# Pairing a minibinder with the open strands and basic loop of an IS200/IS605 transposase

The site on this IS200/IS605 family transposase from Actinomycetes poses a problem of mixed chemistry. Its strands expose valine, phenylalanine and histidine side chains, while an adjoining loop carries lysine and arginine. A binder has to cover the nonpolar surface and also accommodate polar groups that are costly to remove from water.

Target sequence: MAESQGIRTGRHCVFAMHVHLVFVTKFRHKVFADRHLTRMEAIMRDVCTDFEAELVEFNGENNHVHLLVNFPPKVAVARLVNSLKGVSSRRLRQEFPDLVHHYYRANKLWSGSYFAGSVGGAPLSVVKQYIEQQNRPGQGTARAQRPSQRGPSPPA

Starting minibinder, 74 residues: EPLVRVEAQVFEDPAKSEETKALYHKAAAQLRKAKTVREVEEIVRREGMTIRPSGFGFFVAREGDEISIFIFLN

The two are predicted to dock like this:
């Protein structure tokens, strides 16, 4: 196969498509600890790979996750989402029995809604930096270059 | 101020009244029309909501509600 050279047959289908996904837990219950999110990322990456897609960035908090996915045009986003939600729900139940105690009554991990947004080449770091400036303390403390915040990639 | 394109998704709660759902969908529609962060903040304030950063975006909701709006500033 010619994939070792980074060029694929059918160059009309170069991976130029991205989607930003957000999934929220049912009722926004605060379920996830760091260990769950670590496993969640690996699971989501495996699902993306099965769809011939790439999980570019992953982040999460106690009640939601963010994914940035690069995918070929042949992938239907709704099918990818259905698999991401379904597989992650089943795997987390199997691996973390404590989650079952919190969610078995609802019988669902994820809310039925999801966010899916296009991602252009827009400078996300610029928008984040502007927002951070508005939230700075009134002491005028200069923003220090600190280790990156928890995020799917280097922080803004 | 930099210009933004606001993308928004209402995360509904089926237990909420139709009036509450309509309020959130109206707020989301207003947010999608905003062109700057200042405009976003003004809409949030006017609707009696709070805004909290989360990952690449923000959650917008009234305190204590289980329904929310996720926004992304593109």
């Amino acid at each position: 196969m010619a994939e070792s050279q980074g060029i694929r047959t059918g160059r009309h289908c170069v991976f130029a498509m991205h989607v930003h996904l957000v999934f929220v837990t049912k009722f926004r219950h605060k379920v996830f600890a760091d260990r769950h999110l670590t496993r969640m990322e690996a699971i989501m990456r495996d699902v993306c790979t099965d769809f011939e897609a790439e999980l570019v960035e992953f982040n999460g908090e106690n009640n939601h996750v963010h994914l940035l996915v690069n995918f070929p045009p042949k992938v239907a986003v709704a099918r990818l989402v259905n698999s991401l939600k379904g597989v992650s729900s089943r795997r987390l139940r199997q691996e973390f029995p404590d989650l079952v105690h919190h969610y078995y009554r609802a019988n669902k991990l994820w809310s039925g809604s999801y966010f899916a947004g296009s991602v252009g080449g827009a400078p996300l770091s610029v928008v984040k930096q502007y927002i951070e400036q508005q939230n700075r303390p009134g002491q005028g403390t200069a923003r220090a270059q600190r280790p990156s915040q928890r995020g799917p990639s280097p922080p803004a | 101020e930099p210009l933004v394109r606001v993308e928004a998704q209402v995360f509904e709660d089926p237990a909420k009244s139709e009036e509450t759902k309509a309020l959130y969908h109206k707020a989301a529609a207003q947010l999608r029309k905003a062109k700057t962060v200042r405009e976003v903040e003004e809409i949030v304030r006017r609707e009696g909501m709070t805004i909290r950063p989360s990952g690449f975006g923000f959650f917008v909701a009234r305190e204590g509600d289980e329904i929310s709006i996720f926004i992304f500033l593109n």

All structures and binding effects described here, however plausible, are computed predictions rather than measurements.

In the starting model, binder residues F11, F56, F59, F70 and F72 lie against a target surface that includes H20, V22, V24, H64, H66 and F115. The backbone of binder D65 and E66 hydrogen-bonds to R28 in the target's basic loop. Each variant is built on and compared with the reference, meaning the best design up to that point.

## The second helix and the edges of the interface

With E41L, the binder is predicted to rank below the reference. Binder E41 sits in the second helix and makes no persistent contact with the target. The leucine variant cannot be placed reliably on the target, so contacts do not explain the loss.

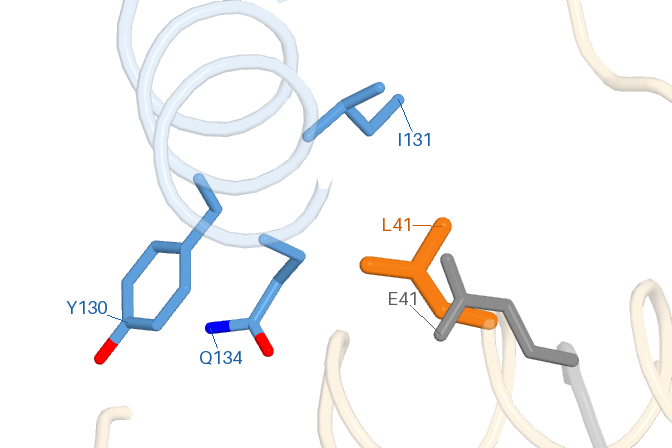
The E41L site with target Y130, I131 and Q134; close-ups show the old side chain in gray, the new one in orange and target residues in blue. The close-ups each come from a single predicted structure, whose polar contacts are dashed; a bond that most other predictions lack is treated as absent in the text.

E7R is predicted to be a large regression from the reference. Binder E7, in the first strand, rests against target F115, whereas the arginine variant has no dependable bound model. A longer, positive side chain may be poorly suited to a site that already carries basic residues.

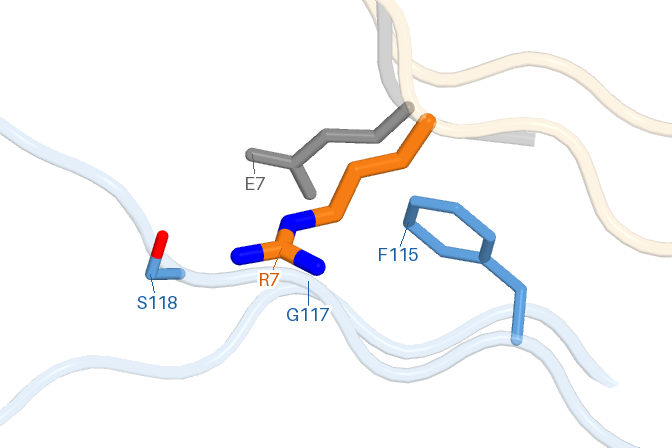
The E7R variant laid onto the reference pose, with target F115, G117 and S118.

If the binder carries E66Q, it is expected to bind much less strongly. Binder E66 lies in the loop before the fourth strand and hydrogen-bonds to target R28 through its backbone. Glutamine could make the same bond, yet no convincing complex emerges. The lost negative charge may matter in this background, but the backbone contact does not account for the result.

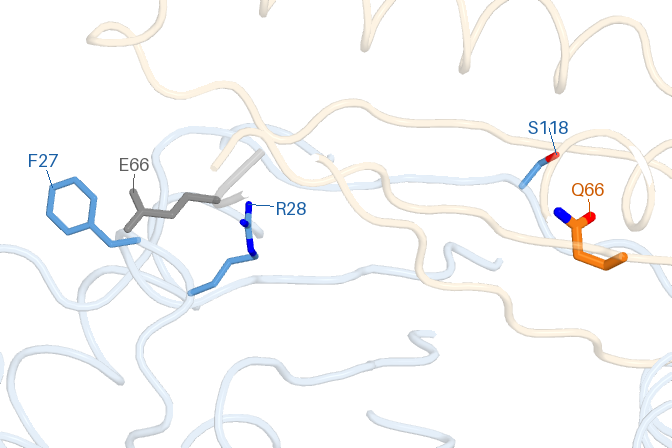
The E66Q variant laid onto the reference pose, with target F27, R28 and S118.

## The fourth strand and the target's sheet

The V37F/F70W variant is predicted to bind more weakly than the reference. Binder V37, in the second helix, only grazes target Y130, while F70, in the fourth strand, sits against target V22, H66 and F115. The variant's placement is uncertain. Both mutations add bulk, so crowding is possible, but their effects cannot be separated.

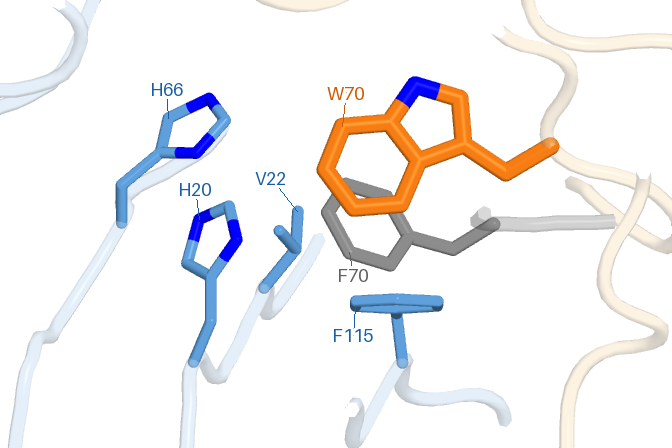
The F70W mutation with target H20, V22, H66 and F115.

With D65W and F70L, the binder is expected to fall below the reference. Binder D65 is a loop residue whose backbone hydrogen-bonds to target R28, and tryptophan removes its charge. Leucine at position 70 removes the ring that meets target V22, H66 and F115. Either change could be responsible, and there is no trustworthy pose to distinguish them. The starting design remains the reference.

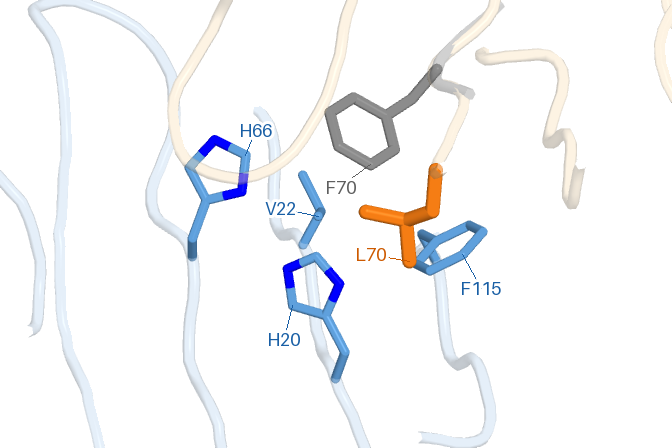
The F70L mutation, with the variant laid onto the reference pose beside target H20, V22, H66 and F115.

## The loop facing target R28

For K16D, the prediction is a large improvement on the reference. Binder K16, in the loop after the first strand, has no stable target contact, whereas D16 forms a salt bridge with target R28. The binder shifts, so that its D13 also lies against R28 and pairs with its charge, and the backbone of its F11 hydrogen-bonds to the same arginine. F11 gives up contact with target F115.

Replacing a positive charge with a negative one plausibly lets this whole segment settle against the basic loop, which shows how one mutation can recruit its neighbors. K16D is carried forward.

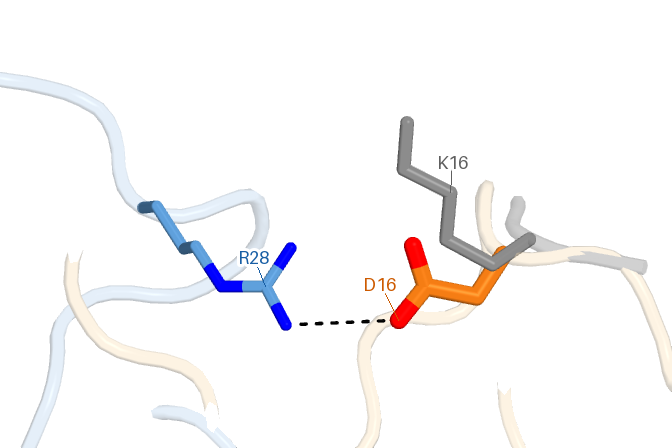
The K16D mutation and target R28, with the earlier binder laid onto the new pose.

## Aromatic residues of the third and fourth strands

If F59Y and F70L are introduced together, binding is expected to weaken greatly. In the reference, binder F59 in the third strand contacts target H64, and F70 still covers target V22, H66 and F115. The variant yields no reliable arrangement. Both variants containing F70L fare poorly, which is consistent with a need for the ring, although neither isolates that mutation.

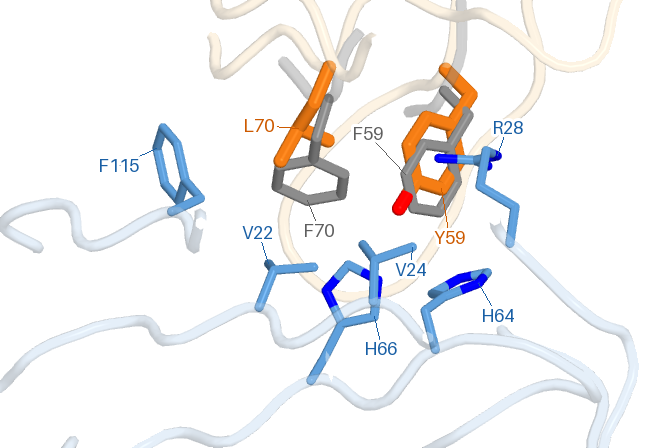
The F59Y and F70L mutations with target V22, V24, R28, H64, H66 and F115.

The F58Y variant is predicted to show weaker binding than the reference. Binder F58, in the third strand, leans on the target's helical residue I131, but tyrosine keeps no lasting contact. The pose moves: binder F11 regains target F115, while its backbone bond to target R28 and the contacts between binder D13 and R28 disappear. The added hydroxyl may be unwelcome beside isoleucine, with consequences that reach the basic loop.

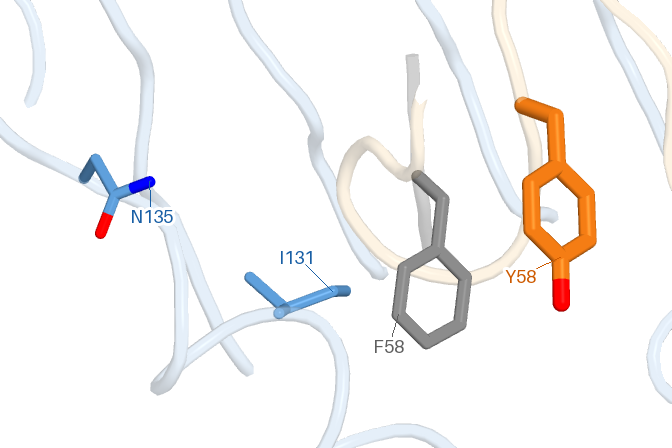
The F58Y mutation with target I131 and N135.

## The first strand and its adjoining loop

With D13L, the modelled binder ranks beneath the reference. Leucine preserves this loop position's packing against target F27 and R28 but cannot form the salt bridge to R28. As the pose shifts, the bridges from binder D16 to target R28 and from binder E66 to target K30 are also lost, along with the contact of binder I67 with target V24. Packing alone appears to be a poor substitute for charge here.

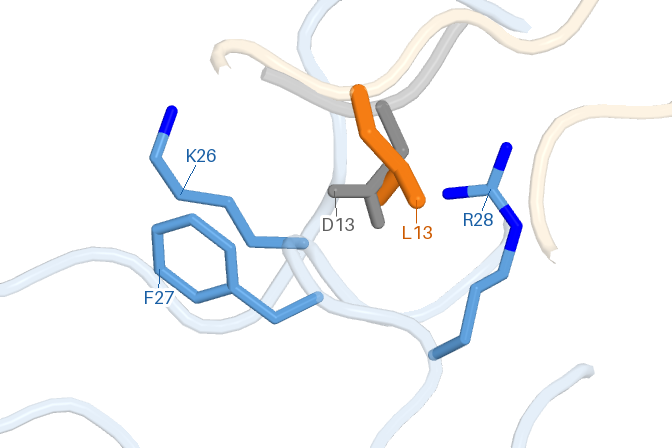
The D13L mutation with target K26, F27 and R28.

The pair F11Y and S68Q is a predicted step down from the reference. Binder F11, in the first strand, contacts target V22, V24, S113 and Y114. In a shifted pose, tyrosine keeps the last three and the backbone bond to target R28, but exchanges packing on V22 for hydrogen bonds to the backbone of target V22 and F115. In the fourth strand, binder Q68 hydrogen-bonds to R28 as serine does. The new bonds may not repay the cost of burying a hydroxyl, though the longer glutamine could also be responsible.

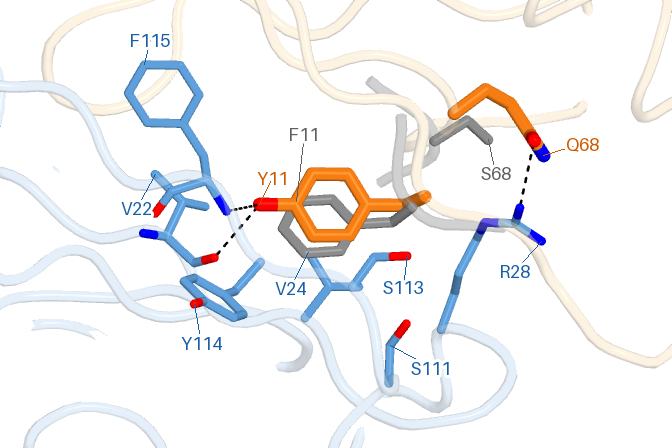
The F11Y and S68Q mutations with target V22, V24, R28, S111, S113, Y114 and F115.

If the binder is given F11V, it is expected to bind far less strongly. The phenylalanine ring spans target V22, V24, S113 and Y114, and with valine no well-defined complex is obtained. Valine is nonpolar and suits a strand, so the likelier shortcoming is that it is too short to cover this patch.

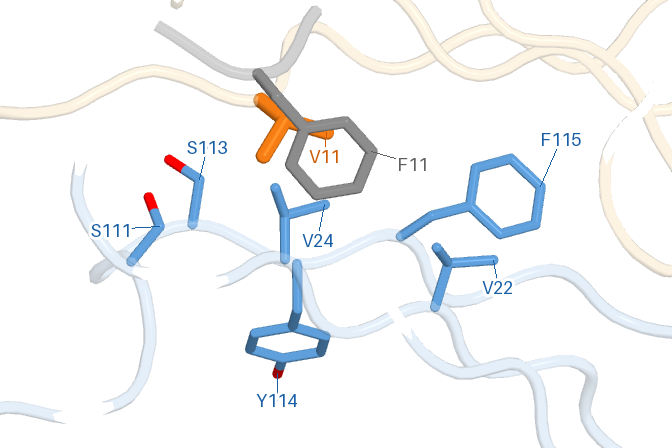
The F11V mutation with target V22, V24, S111, S113, Y114 and F115.

The A15F variant is predicted to bind more weakly than the reference. Binder A15, in the loop, just brushes target F27, and phenylalanine makes fuller contact with it. However, the binder moves, losing the packing of its D13 on target R28, that of its I67 on target V24, and the salt bridge from its E66 to target K30. The local gain seems to be outweighed by these losses.

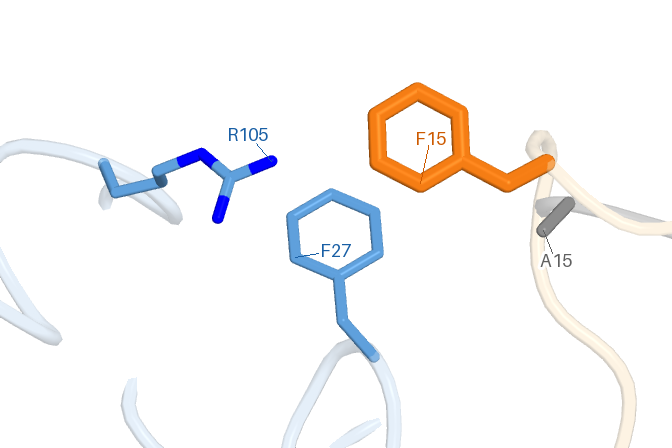
The A15F mutation with target F27 and R105.

## Along the fourth strand

With E66L and F70R, the binder is expected to rank far below the reference. Binder E66 now forms a salt bridge with target K30 and a hydrogen bond with target N63, and a leucine side chain can make neither. Arginine at position 70 puts a charge where a ring meets target V22, H66 and F115. Both changes are plausible liabilities, but the variant's binding mode is unresolved.

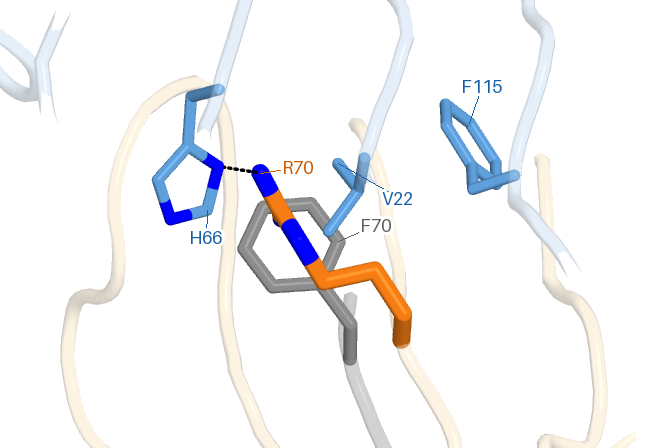
The F70R mutation with target V22, H66 and F115.

I51L with F72K gives a computed improvement on the reference. Binder position 51, in the second strand, has no sustained target contact before or after. At position 72, in the fourth strand, phenylalanine touches target H20, F115 and L124; lysine retains the first two and hydrogen-bonds to the backbone of target S118. In the adjusted pose, binder E7 also reaches that backbone and contacts target G117.

Lysine may suit this spot because its hydrocarbon stem can pack while its amine donates a hydrogen bond. An indirect effect of I51L cannot be excluded, and both mutations are carried forward.

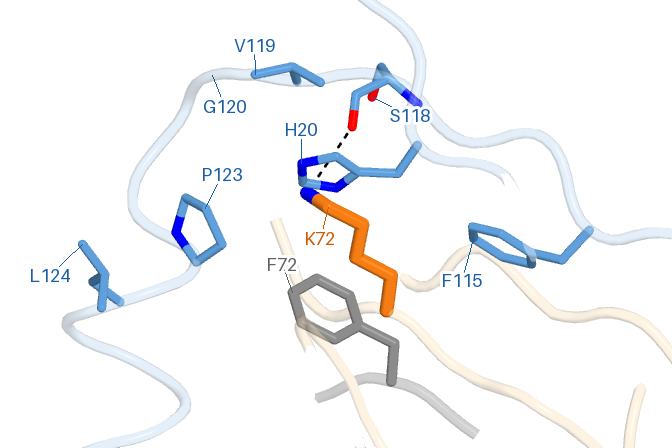
The F72K mutation with target H20, F115, S118, V119, G120, P123 and L124.

## Binder loops around target F27 and R28

If the binder takes E66P, it is expected to bind more strongly. In the current reference, binder E66 makes a backbone hydrogen bond to target R28, whereas proline rests against that arginine. The pose changes, and binder F56 gains target L21 and I131, while binder E7 and V37 lose target G117 and Y130, respectively.

Since E66Q is predicted to be strongly unfavorable in the starting design, removal of the charge is an unlikely explanation by itself. Proline may instead hold the loop in a useful shape. E66P is carried forward.

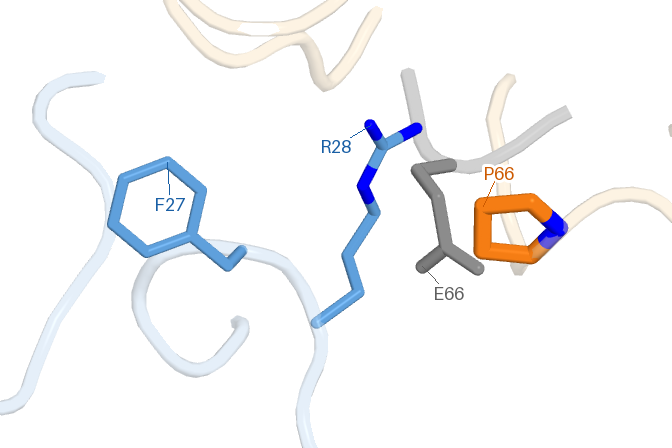
The E66P mutation with target F27 and R28.

The D13E variant is predicted to bind less well than the reference. Binder D13 now forms salt bridges with both target K26 and R28, lies against target F27 and hydrogen-bonds to its backbone. Glutamate retains all of these except the bridge to R28, and in the shifted pose binder P66 gains a backbone bond to R28. Both D13E and D13L lose that bridge, suggesting that the position needs aspartate's short reach as well as its charge.

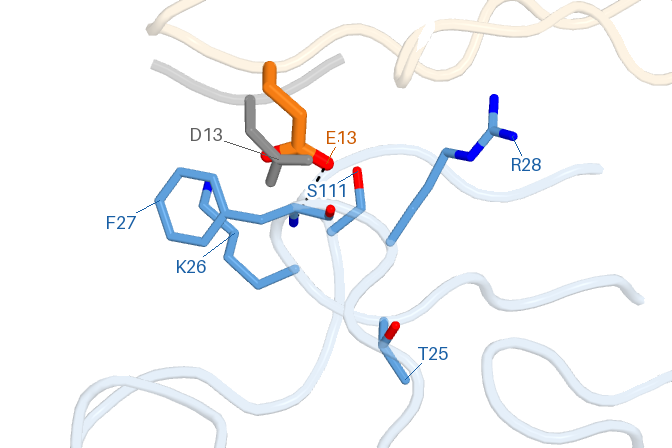
The D13E mutation with target T25, K26, F27, R28 and S111.

## The interface as a whole

The best design of the series carries K16D, I51L, E66P and F72K. It is predicted to bind far better than the starting design, and its interface is modelled with confidence.

Final sequence: EPLVRVEAQVFEDPADSEETKALYHKAAAQLRKAKTVREVEEIVRREGMTLRPSGFGFFVAREGDPISIFIKLN

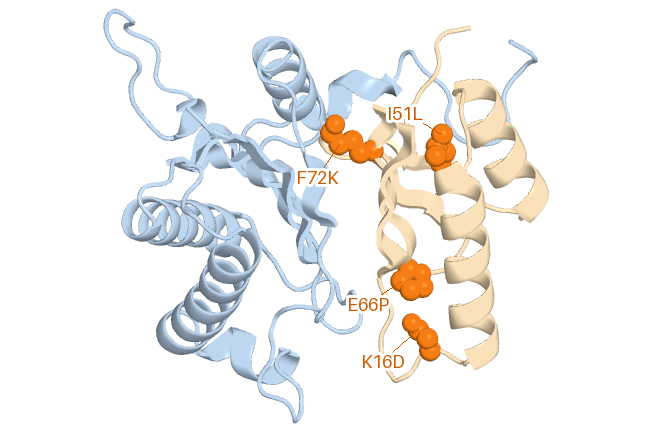
The whole final complex, with the target in pale blue, the binder in pale orange and side chains that differ from the start as orange spheres.

The predictions favor a binder that covers the target's strands with phenylalanine rings. Binder F11 meets target V24, S113 and Y114, F59 meets V24 and H64, and F70 meets V22, H66 and F115. Binder F56, which is never varied, extends from the strands to target Y130 and I131. Single mutations support phenylalanine at binder positions 11 and 58, whereas the evidence at 59 and 70 comes only from pairs. Beside target F115, glutamate is preferred to arginine at binder position 7, and lysine is favored at 72 when accompanied by L51.

At the basic loop, the predictions favor surrounding target R28. Aspartates at binder positions 13 and 16 supply salt bridges, P66 and I67 supply packing, and S68 and the backbone of F11 and I67 supply hydrogen bonds. The predictions argue against positive charge at binder positions 7 and 16, a short side chain at 11, a longer or uncharged one at 13, a bulky ring at 15, leucine at 41, a hydroxyl at 58 and glutamine at 66. An added contact is best judged together with what the rest of the interface loses, particularly around target R28.